The target was a DUF3106 domain-containing protein from Alteromonadales, and the sequence used may represent just one of its domains.

Target sequence: MKIRFAFLSLFIVVRGAVAASELGPPEGVSEEDWKAYLNLKKDRKAMLKKRFENELRIAPPLPPWKKHPDHQSGSMFWRMGVGEEYLTDYFSVYLKYASDDELKAYKLKYPAPRGWQDWYKEN

The binder was an antibody Fv, numbered here sequentially along each chain rather than by an antibody convention.

Starting design: VH: QVQLKQSGPGLVQPGGSLSITCTVSGFSLIFFNMHWVRQSPGKGLEWLGVIRDENLQFYNTPFTSRLSINKDNSKSQVFFKMNSLQSNDTAIYYCARSEFLYRYDLAYWGQGTLVTVSA VL: DIQMTQSPVILSVSPGERVSFSCRASQSVDDHLHWYQQRTNGSPRLLIKYATTLDSGIPSRFSGSGSGTDFTLSINSVESEDIADYYCQQNFYPPPTFGAGTKLELK

Co-folded model of the target and the binder:
Amino acid sequence: MKIRFAFLSLFIVVRGAVAASELGPPEGVSEEDWKAYLNLKKDRKAMLKKRFENELRIAPPLPPWKKHPDHQSGSMFWRMGVGEEYLTDYFSVYLKYASDDELKAYKLKYPAPRGWQDWYKEN
Amino acid sequence: QVQLKQSGPGLVQPGGSLSITCTVSGFSLIFFNMHWVRQSPGKGLEWLGVIRDENLQFYNTPFTSRLSINKDNSKSQVFFKMNSLQSNDTAIYYCARSEFLYRYDLAYWGQGTLVTVSA
Amino acid sequence: DIQMTQSPVILSVSPGERVSFSCRASQSVDDHLHWYQQRTNGSPRLLIKYATTLDSGIPSRFSGSGSGTDFTLSINSVESEDIADYYCQQNFYPPPTFGAGTKLELK
């Protein structure tokens, strides 16, 4: 059962893009479409890494439950528009690129409430 | 060249079911979100739901109990099924493609499928 | 749901005139506001995305402005091919919602 389907699915897609570049196209996908997909993911990864280095490391983002407290973790708010952008382009990026010490301090400052605790359970 | 091509018009009895196939070309469904929108005299343009590139579906609240959106990535097809149609479900139904992830500006639209629910 | 209110219902103009379409959201949608054109018997066509950005291939006579709750689509010199219905749409909060449209017609 995929309890964390929304977060795990999105997070896996970002990380899976790195691994998927080694596997070749999925069945039913042309080489041309696969190349275009890989280029898009590479460009997006580069953009997000720049956002971490130039912005998020200097001024860490508020976690979702502080930024948009009126929206439950599983709601559609987090699957479109401003809500999803915040998760994928800000919060997840900080969690991915912050050092272990930075992340430890961040988690102490912003304890995850019910519904968000799985976002902190990377392993 | 991006194209979205919908199956032809439908005549549905009250209480019946509607099935529409949206066949796409010029892109792969594994990379894009696909939406359904209907247009009726009573309610205008109405967003019905989305099937995401990762195969997750979200439906507008009034339709959650009777709408199903699925896809076959290898056949480049998106399937729309709605049950329990009534006369106020008479509308033109569109499939549409948005940009990557959370961007729901609908840049590409199918030609529309007129669905008539006989009274 | 965020309500999108368009005004007027009908705009009647002559070719070459400047025309503006109004769209108001019931609460702020920041810049997550898009404009569509729909000709008779046609599908909606994206014109303006994120309040001000012309979509690829849209003539420069179209422009968009506004943020928050009040938005305007403008055509600086109407051509006969611009006769259509025009809709605004927000995607700031789910579900995405559309206005009821403004009809542009020739005098």
């Amino acid at each position: 059962m995929k309890i964390r389907f929304a977060f795990l699915s999105l997070f896996i897609v970002v990380r899976g893009a790195v691994a998927a570049s080694e596997l070749g196209p999925p069945e039913g996908v042309s080489e041309e479409d696969w190349k275009a997909y890989l280029n898009l993911k590479k460009d997006r990864k580069a953009m997000l890494k720049k956002r971490f280095e130039n912005e998020l490391r200097i001024a860490p983002p508020l976690p979702p439950w502080k930024k948009h407290p009126d929206h439950q973790s599983g709601s559609m708010f987090w699957r479109m528009g401003v809500g999803e952008e915040y998760l994928t382009d800000y919060f997840s990026v900080y969690l991915k690129y912050a050092s272990d010490d930075e992340l430890k301090a961040y988690k102490l400052k912003y304890p995850a409430p019910r519904g968000w605790q799985d976002w902190y359970k990377e392993n | 060249q991006v194209q979205l091509k919908q199956s032809g018009p439908g005549l549905v009895q009250p209480g019946g079911s509607l099935s529409i196939t949206c066949t796409v070309s010029g892109f792969s469904l594994i990379f894009f979100n696909m939406h359904w929108v209907r247009q009726s005299p009573g309610k205008g343009l109405e967003w019905l739901g989305v099937i995401r590139d990762e195969n997750l579906q979200f439906y507008n609240t009034p339709f959650t109990s009777r709408l199903s959106i699925n896809k076959d990535n290898s056949k480049s097809q998106v399937f729309f099924k709605m049950n329990s149609l009534q006369s106020n479900d008479t509308a033109i139904y569109y499939c549409a493609r948005s940009e990557f992830l959370y961007r729901y500006d609908l840049a590409y639209w199918g030609q529309g499928t007129l669905v008539t629910v006989s009274a | 749901d965020i309500q999108m209110t368009q005004s007027p219902v009908i705009l009647s103009v002559s070719p070459g005139e400047r025309v503006s379409f109004s769209c108001r959201a019931s609460q702020s949608v920041d810049d997550h506001l898009h404009w569509y054109q729909q000709r008779t018997n046609g599908s909606p066509r994206l014109l303006i995305k994120y309040a001000t950005t012309l979509d690829s291939g849209i003539p420069s006579r179209f422009s968009g402005s506004g943020s928050g709750t009040d938005f305007t689509l403008s055509i600086n010199s109407v051509e006969s091919e611009d006769i259509a219905d025009y809709y605004c749409q927000q995607n700031f909060y789910p579900p995405p919602t559309f206005g009821a449209g403004t009809k542009l017609e020739l005098k």

The site spanned two mostly helical stretches of the target. One ran from V29 to R44 and faced CDR-H1 and CDR-H3. The other, from M76 to D89, mixed hydrophobic and charged residues around a loop at M80 and G81, and faced mainly CDR-H2, CDR-H3 and CDR-L3.

All structures and binding changes came from computation, with nothing measured in the lab. Each variant was built on the best design so far, the incumbent, and compared with it.

## Variant 1: heavy-chain N33R

Introduced into CDR-H1, heavy-chain N33R was a predicted improvement for binding. The asparagine had made no steady target contact, whereas the arginine formed a salt bridge with target E84. Its length and positive charge probably let it reach an acid that asparagine could not. The replacement was carried forward.

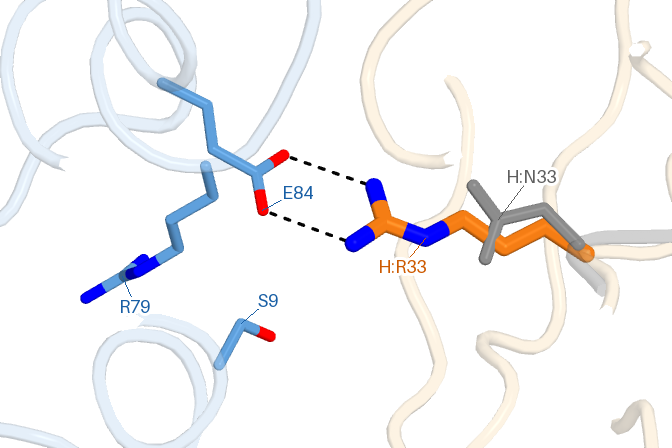
Heavy-chain N33R is shown near target R79 and E84, with the old side chain gray, the new one orange and target residues blue. The close-ups each come from a single predicted structure, whose polar contacts are dashed; some don't hold up in repeat predictions, and the text doesn't count them.

## Variant 2: heavy-chain L56F and F100Y, light-chain F92G

With heavy-chain L56F and F100Y and light-chain F92G, predicted binding surpassed that of the incumbent. In CDR-L3, F92 had packed against target V82, while G92 made a backbone-to-backbone hydrogen bond with it, perhaps because losing the ring allowed a closer approach. In CDR-H2, F56 met target R79, where leucine had found no steady partner. In CDR-H3, Y100 gave up the phenylalanine's contact with target R44. The pose also shifted, and heavy-chain S28 gained a hydrogen bond to target D33. No single replacement could be credited, and all were kept.

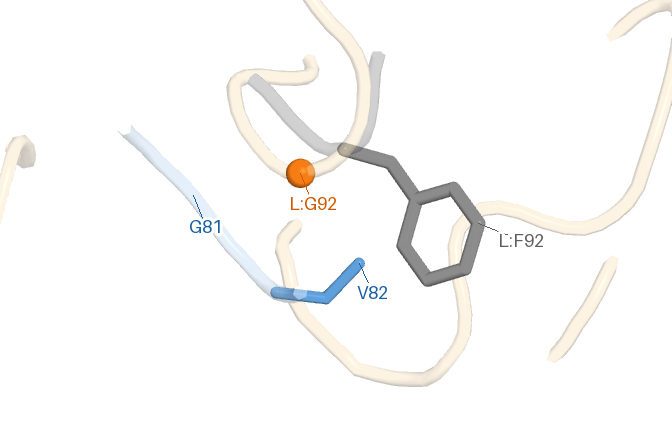
Light-chain F92G is shown beside target G81 and V82.

## Variant 3: heavy-chain F56D and L101F

The binder bearing heavy-chain F56D and L101F was predicted to hold the target better than the incumbent. In CDR-H3, L101 had rested against target R44, and the larger F101 covered both L40 and R44. An aromatic ring suits a leucine and the aliphatic stem of an arginine, which may explain the gain. D56 lost the packing on target R79 and made no steady contact. The pose moved again, and the two effects could not be separated. This design became the incumbent.

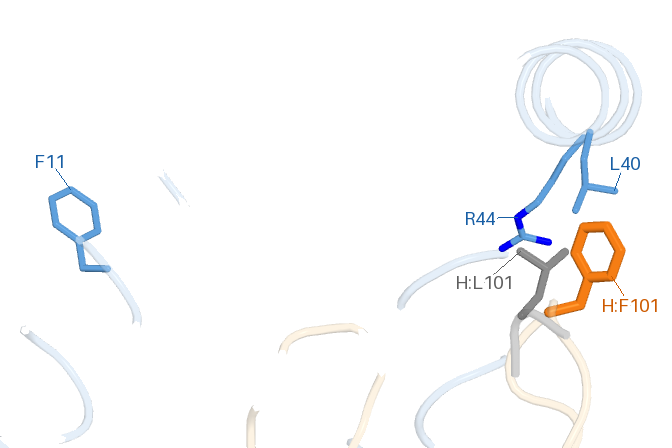
Heavy-chain L101F is shown with target F11, L40 and R44.

## Variant 4: heavy-chain S28A and F31L, light-chain G92Y

Together, heavy-chain S28A and F31L and light-chain G92Y were a large setback for predicted binding. In CDR-H1, A28 still touched target D33 but lacked the hydroxyl to hydrogen-bond with it, and lost V29. F31 had lain against target V29, W34 and Y37, whereas the smaller leucine reached only Y37. Light-chain Y92 exchanged the backbone hydrogen bond with target V82 for packing. Any of these losses could have contributed, and the variant was dropped.

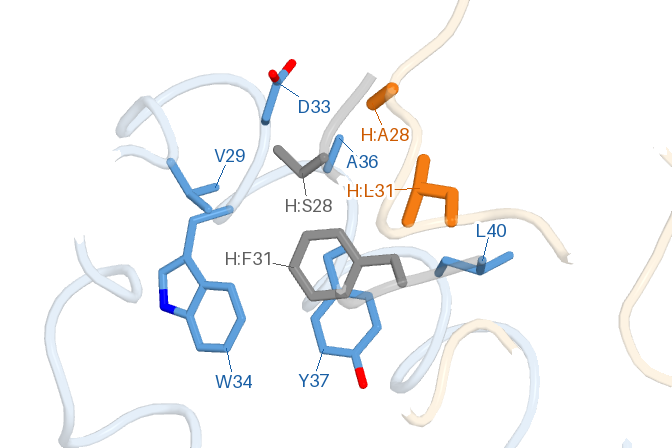
Heavy-chain F31L and S28A are shown among target V29, D33, W34 and Y37.

## Variant 5: heavy-chain R33Y and N55M

Computed binding by the variant with heavy-chain R33Y and N55M trailed that of the incumbent. The uncharged tyrosine only grazed target E84, so the arginine's salt bridge was gone. Position 55 in CDR-H2 had no steady contact as either residue, making R33Y the likelier cause. A new salt bridge between heavy-chain D56 and target R79 apparently did not compensate, and neither replacement was kept.

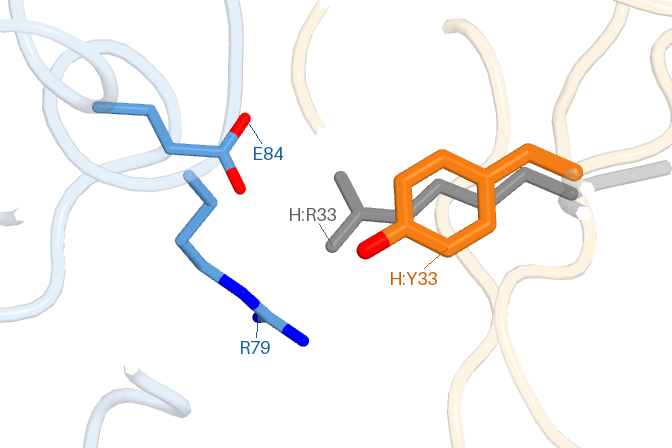
Heavy-chain R33Y is shown near target R79 and E84.

## Variant 6: heavy-chain R33N

The binder bearing heavy-chain R33N was expected to stick less well than the incumbent. The restored asparagine hydrogen-bonded to target R4 but lost the salt bridge with E84. Arginine had now outperformed asparagine in two backgrounds, supporting the inference that the charge pair mattered. R33 stayed.

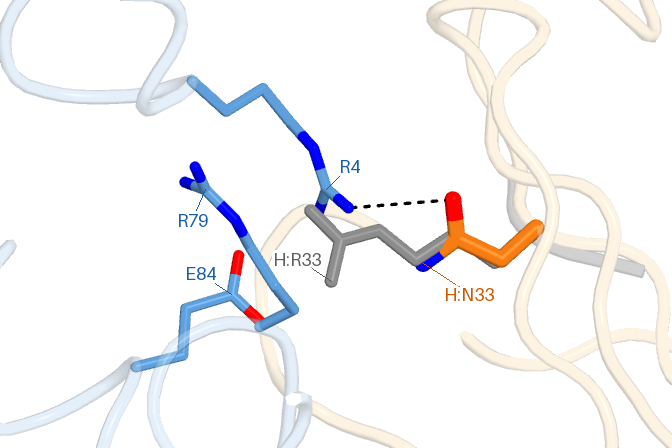
Heavy-chain R33N is shown with target R4, R79 and E84.

## Variant 7: light-chain G92Y

Introduced alone, light-chain G92Y was a predicted setback. The tyrosine packed on target V82 in place of glycine's backbone hydrogen bond, and neighbouring light-chain Y93 lost its own contact with V82. Like the starting phenylalanine, the ring seemed to keep the backbones apart. The decline was smaller than in variant 4, suggesting that the CDR-H1 replacements had added to the damage there. G92 was retained.

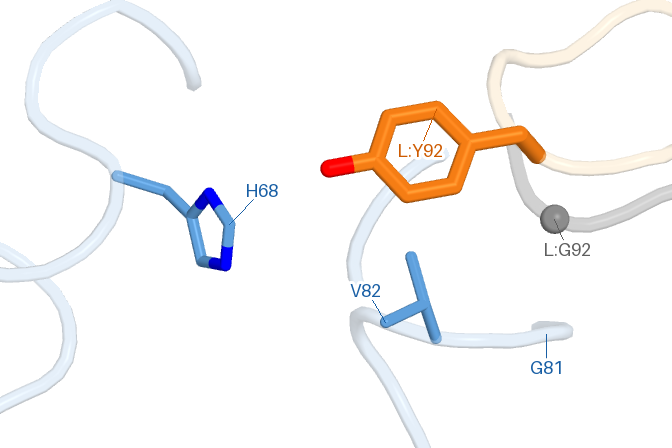
Light-chain G92Y is shown near target G81 and V82.

## Variant 8: light-chain P94A

Modelled binding by the light-chain P94A variant fell short of the incumbent's. This CDR-L3 proline had nestled against target M76, F77 and M80, while alanine kept the methionines but lost F77. Proline's ring probably filled the hydrophobic patch better and may also have stiffened the loop, and it was kept.

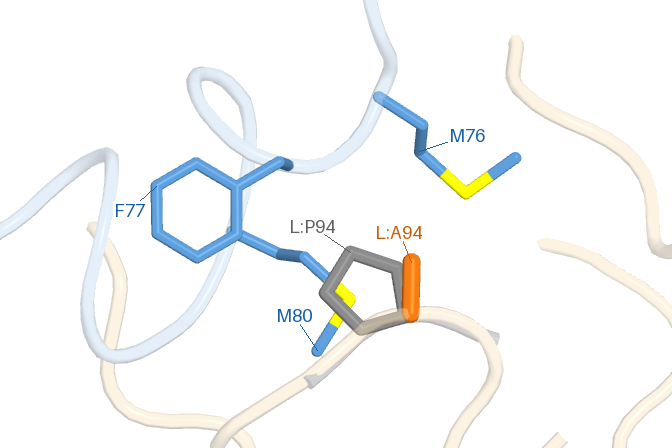
Light-chain P94A is shown against target M76, F77 and M80.

## Variant 9: heavy-chain S28R and D56L, light-chain H32Y

The binder bearing heavy-chain S28R and D56L and light-chain H32Y was predicted to bind worse than the incumbent. R28 might have paired with target D33, but instead packed on target G28 and hydrogen-bonded to its backbone, abandoning serine's contacts with V29 and D33. Position 56 remained without a steady partner. In CDR-L1, Y32 kept histidine's packing on target V82, added G81 and hydrogen-bonded to E85. The contacts pointed toward S28R without isolating it, and the set was discarded.

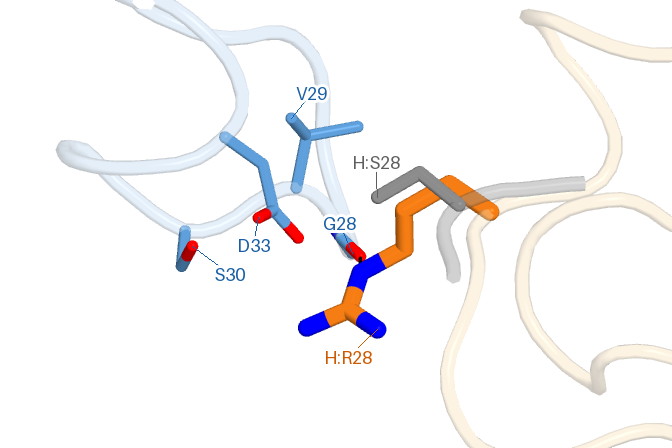
Heavy-chain S28R is shown with target G28, V29, S30 and D33.

## Variant 10: heavy-chain F27L and F58Y, light-chain G92P

Combined, heavy-chain F27L and F58Y and light-chain G92P were a major predicted setback. In CDR-H1, F27 had only brushed target D33, and leucine made no steady contact. In CDR-H2, Y58 kept phenylalanine's packing on target R79 but lost M76. Light-chain P92, which has no amide hydrogen to donate, packed on target V82 without the backbone hydrogen bond. The pose shifted, and heavy-chain S28 lost its hold on target V29 and D33. The blame could not be divided, and the incumbent stood.

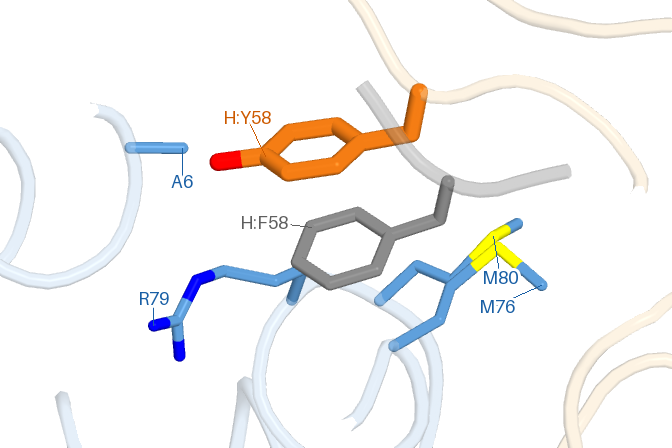
Heavy-chain F58Y is shown near target M76, R79 and M80.

## Variant 11: light-chain H32Y

Predicted binding by the light-chain H32Y variant resembled that of the incumbent. Tyrosine again added packing on target G81 and a hydrogen bond to E85 to histidine's contact with V82. These contacts did not explain the unchanged result, but it suggested that the decline in variant 9 came from the heavy-chain replacements. H32 stayed.

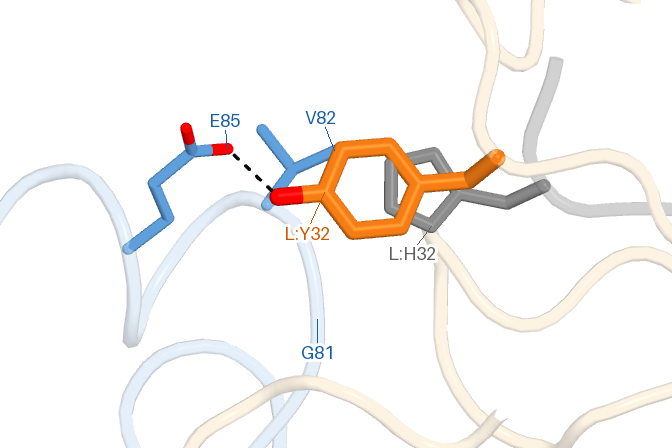
Light-chain H32Y is shown with target G81, V82 and E85.

## Variant 12: heavy-chain S28L

The binder bearing heavy-chain S28L was expected to grip the target less well than the incumbent. Leucine still touched target V29 but lost the packing and hydrogen bond with D33, while heavy-chain F31 slipped off V29 and F101 off L40. Alanine, arginine and leucine had all forfeited the D33 hydrogen bond, suggesting that a small hydroxyl side chain fitted best. S28 was kept.

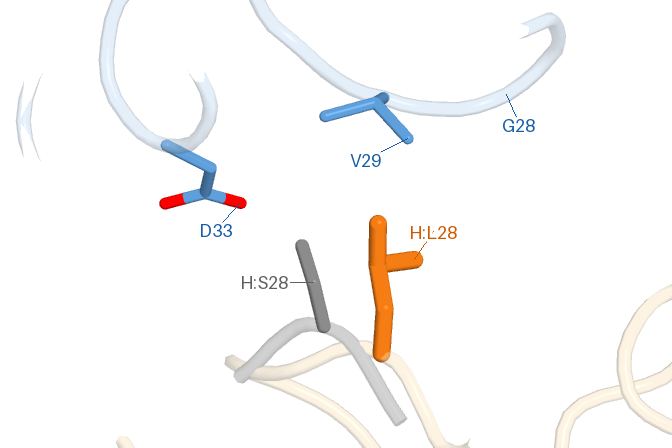
Heavy-chain S28L is shown beside target G28, V29 and D33.

## Variant 13: heavy-chain R52T

Introduced into CDR-H2, heavy-chain R52T was a setback for computed binding. Despite the nearby like charge, R52 had packed on target R79, hydrogen-bonded to its backbone and formed a salt bridge with E84. The short, neutral threonine scarcely reached R79. Heavy-chain R33 took over the hydrogen bond, but the salt bridge and the more distant bond from heavy-chain S28 to target D33 were lost. Arginine's reach and charge seemed worth the repulsion, and R52 remained.

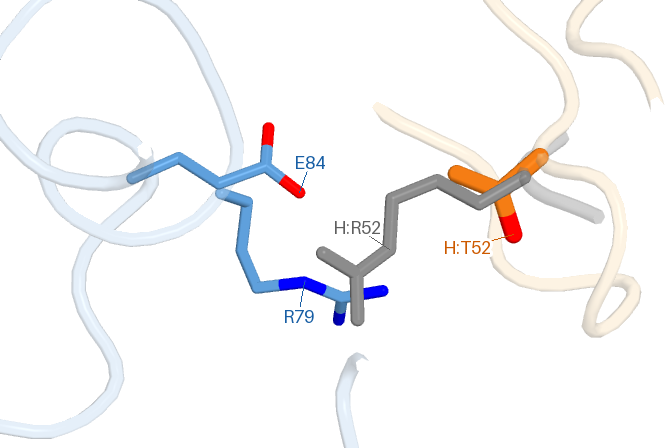
Heavy-chain R52T is shown near target R79 and E84.

## Variant 14: heavy-chain Y104L

Predicted binding by the heavy-chain Y104L variant surpassed that of the incumbent. This CDR-H3 tyrosine had packed on target M80, while leucine met both M80 and G81. Heavy-chain F58 also reached M80, and the like-charge contact between heavy-chain R52 and target R79 disappeared. The smaller side chain may have let the binder settle around the loop. Heavy-chain Y102 regained a backbone hydrogen bond with target G81, though that had also happened in variants that did not improve. The replacement was kept.

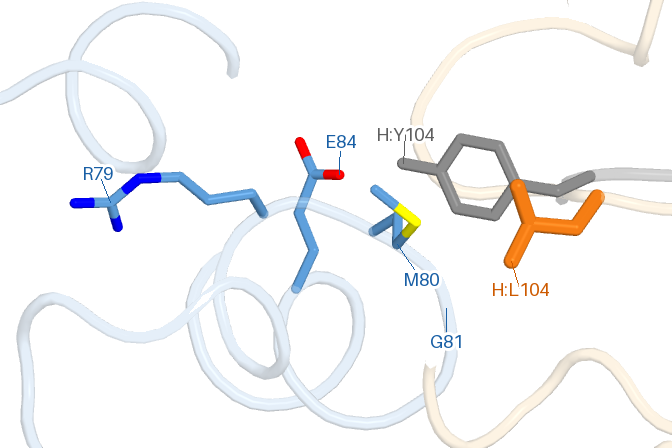
Heavy-chain Y104L is shown with target R79, M80, G81 and E84.

## The final design

Variant 14 was the best overall, with a confidently modelled interface and far better predicted binding than the start. It carried heavy-chain N33R, L56D, F100Y, L101F and Y104L, and light-chain F92G.

Final design: VH: QVQLKQSGPGLVQPGGSLSITCTVSGFSLIFFRMHWVRQSPGKGLEWLGVIRDENDQFYNTPFTSRLSINKDNSKSQVFFKMNSLQSNDTAIYYCARSEYFYRLDLAYWGQGTLVTVSA VL: DIQMTQSPVILSVSPGERVSFSCRASQSVDDHLHWYQQRTNGSPRLLIKYATTLDSGIPSRFSGSGSGTDFTLSINSVESEDIADYYCQQNGYPPPTFGAGTKLELK

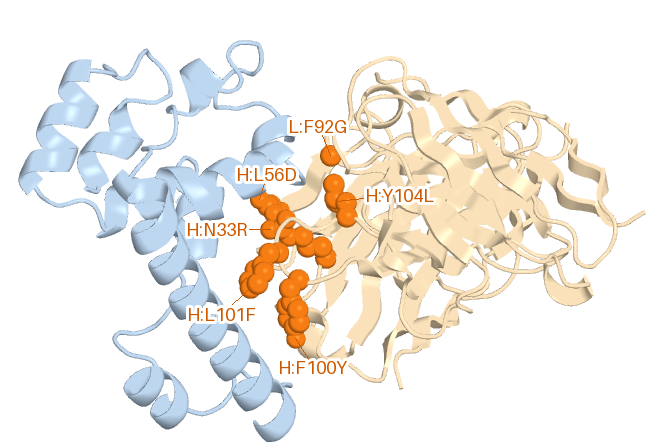
The final complex is shown with the target pale blue, the binder pale orange and side chains that differ from the start as orange spheres.

## What the target wanted

The predictions favored arginines at heavy-chain 33 and 52, both paired with target E84. They favored hydrophobic cover for target M76, F77 and M80, supplied by light-chain P94 and heavy-chain W47, F58 and L104, and glycine at light-chain 92 for backbone bonding with target V82. Heavy-chain Y102, never replaced, spanned target G81, E84, E85 and D89.

On the other stretch, they favored a small hydrogen-bonding serine at heavy-chain 28 against target D33. Aromatic rings at heavy-chain 31 and 101 appeared to suit target V29, W34, Y37, L40 and R44, although neither was tested alone.

The changes to avoid, by these predictions, were removing either arginine, replacing heavy-chain S28, putting a ring at light-chain 92 and trimming light-chain P94. Extra contacts alone, as at light-chain 32, did not guarantee better predicted binding.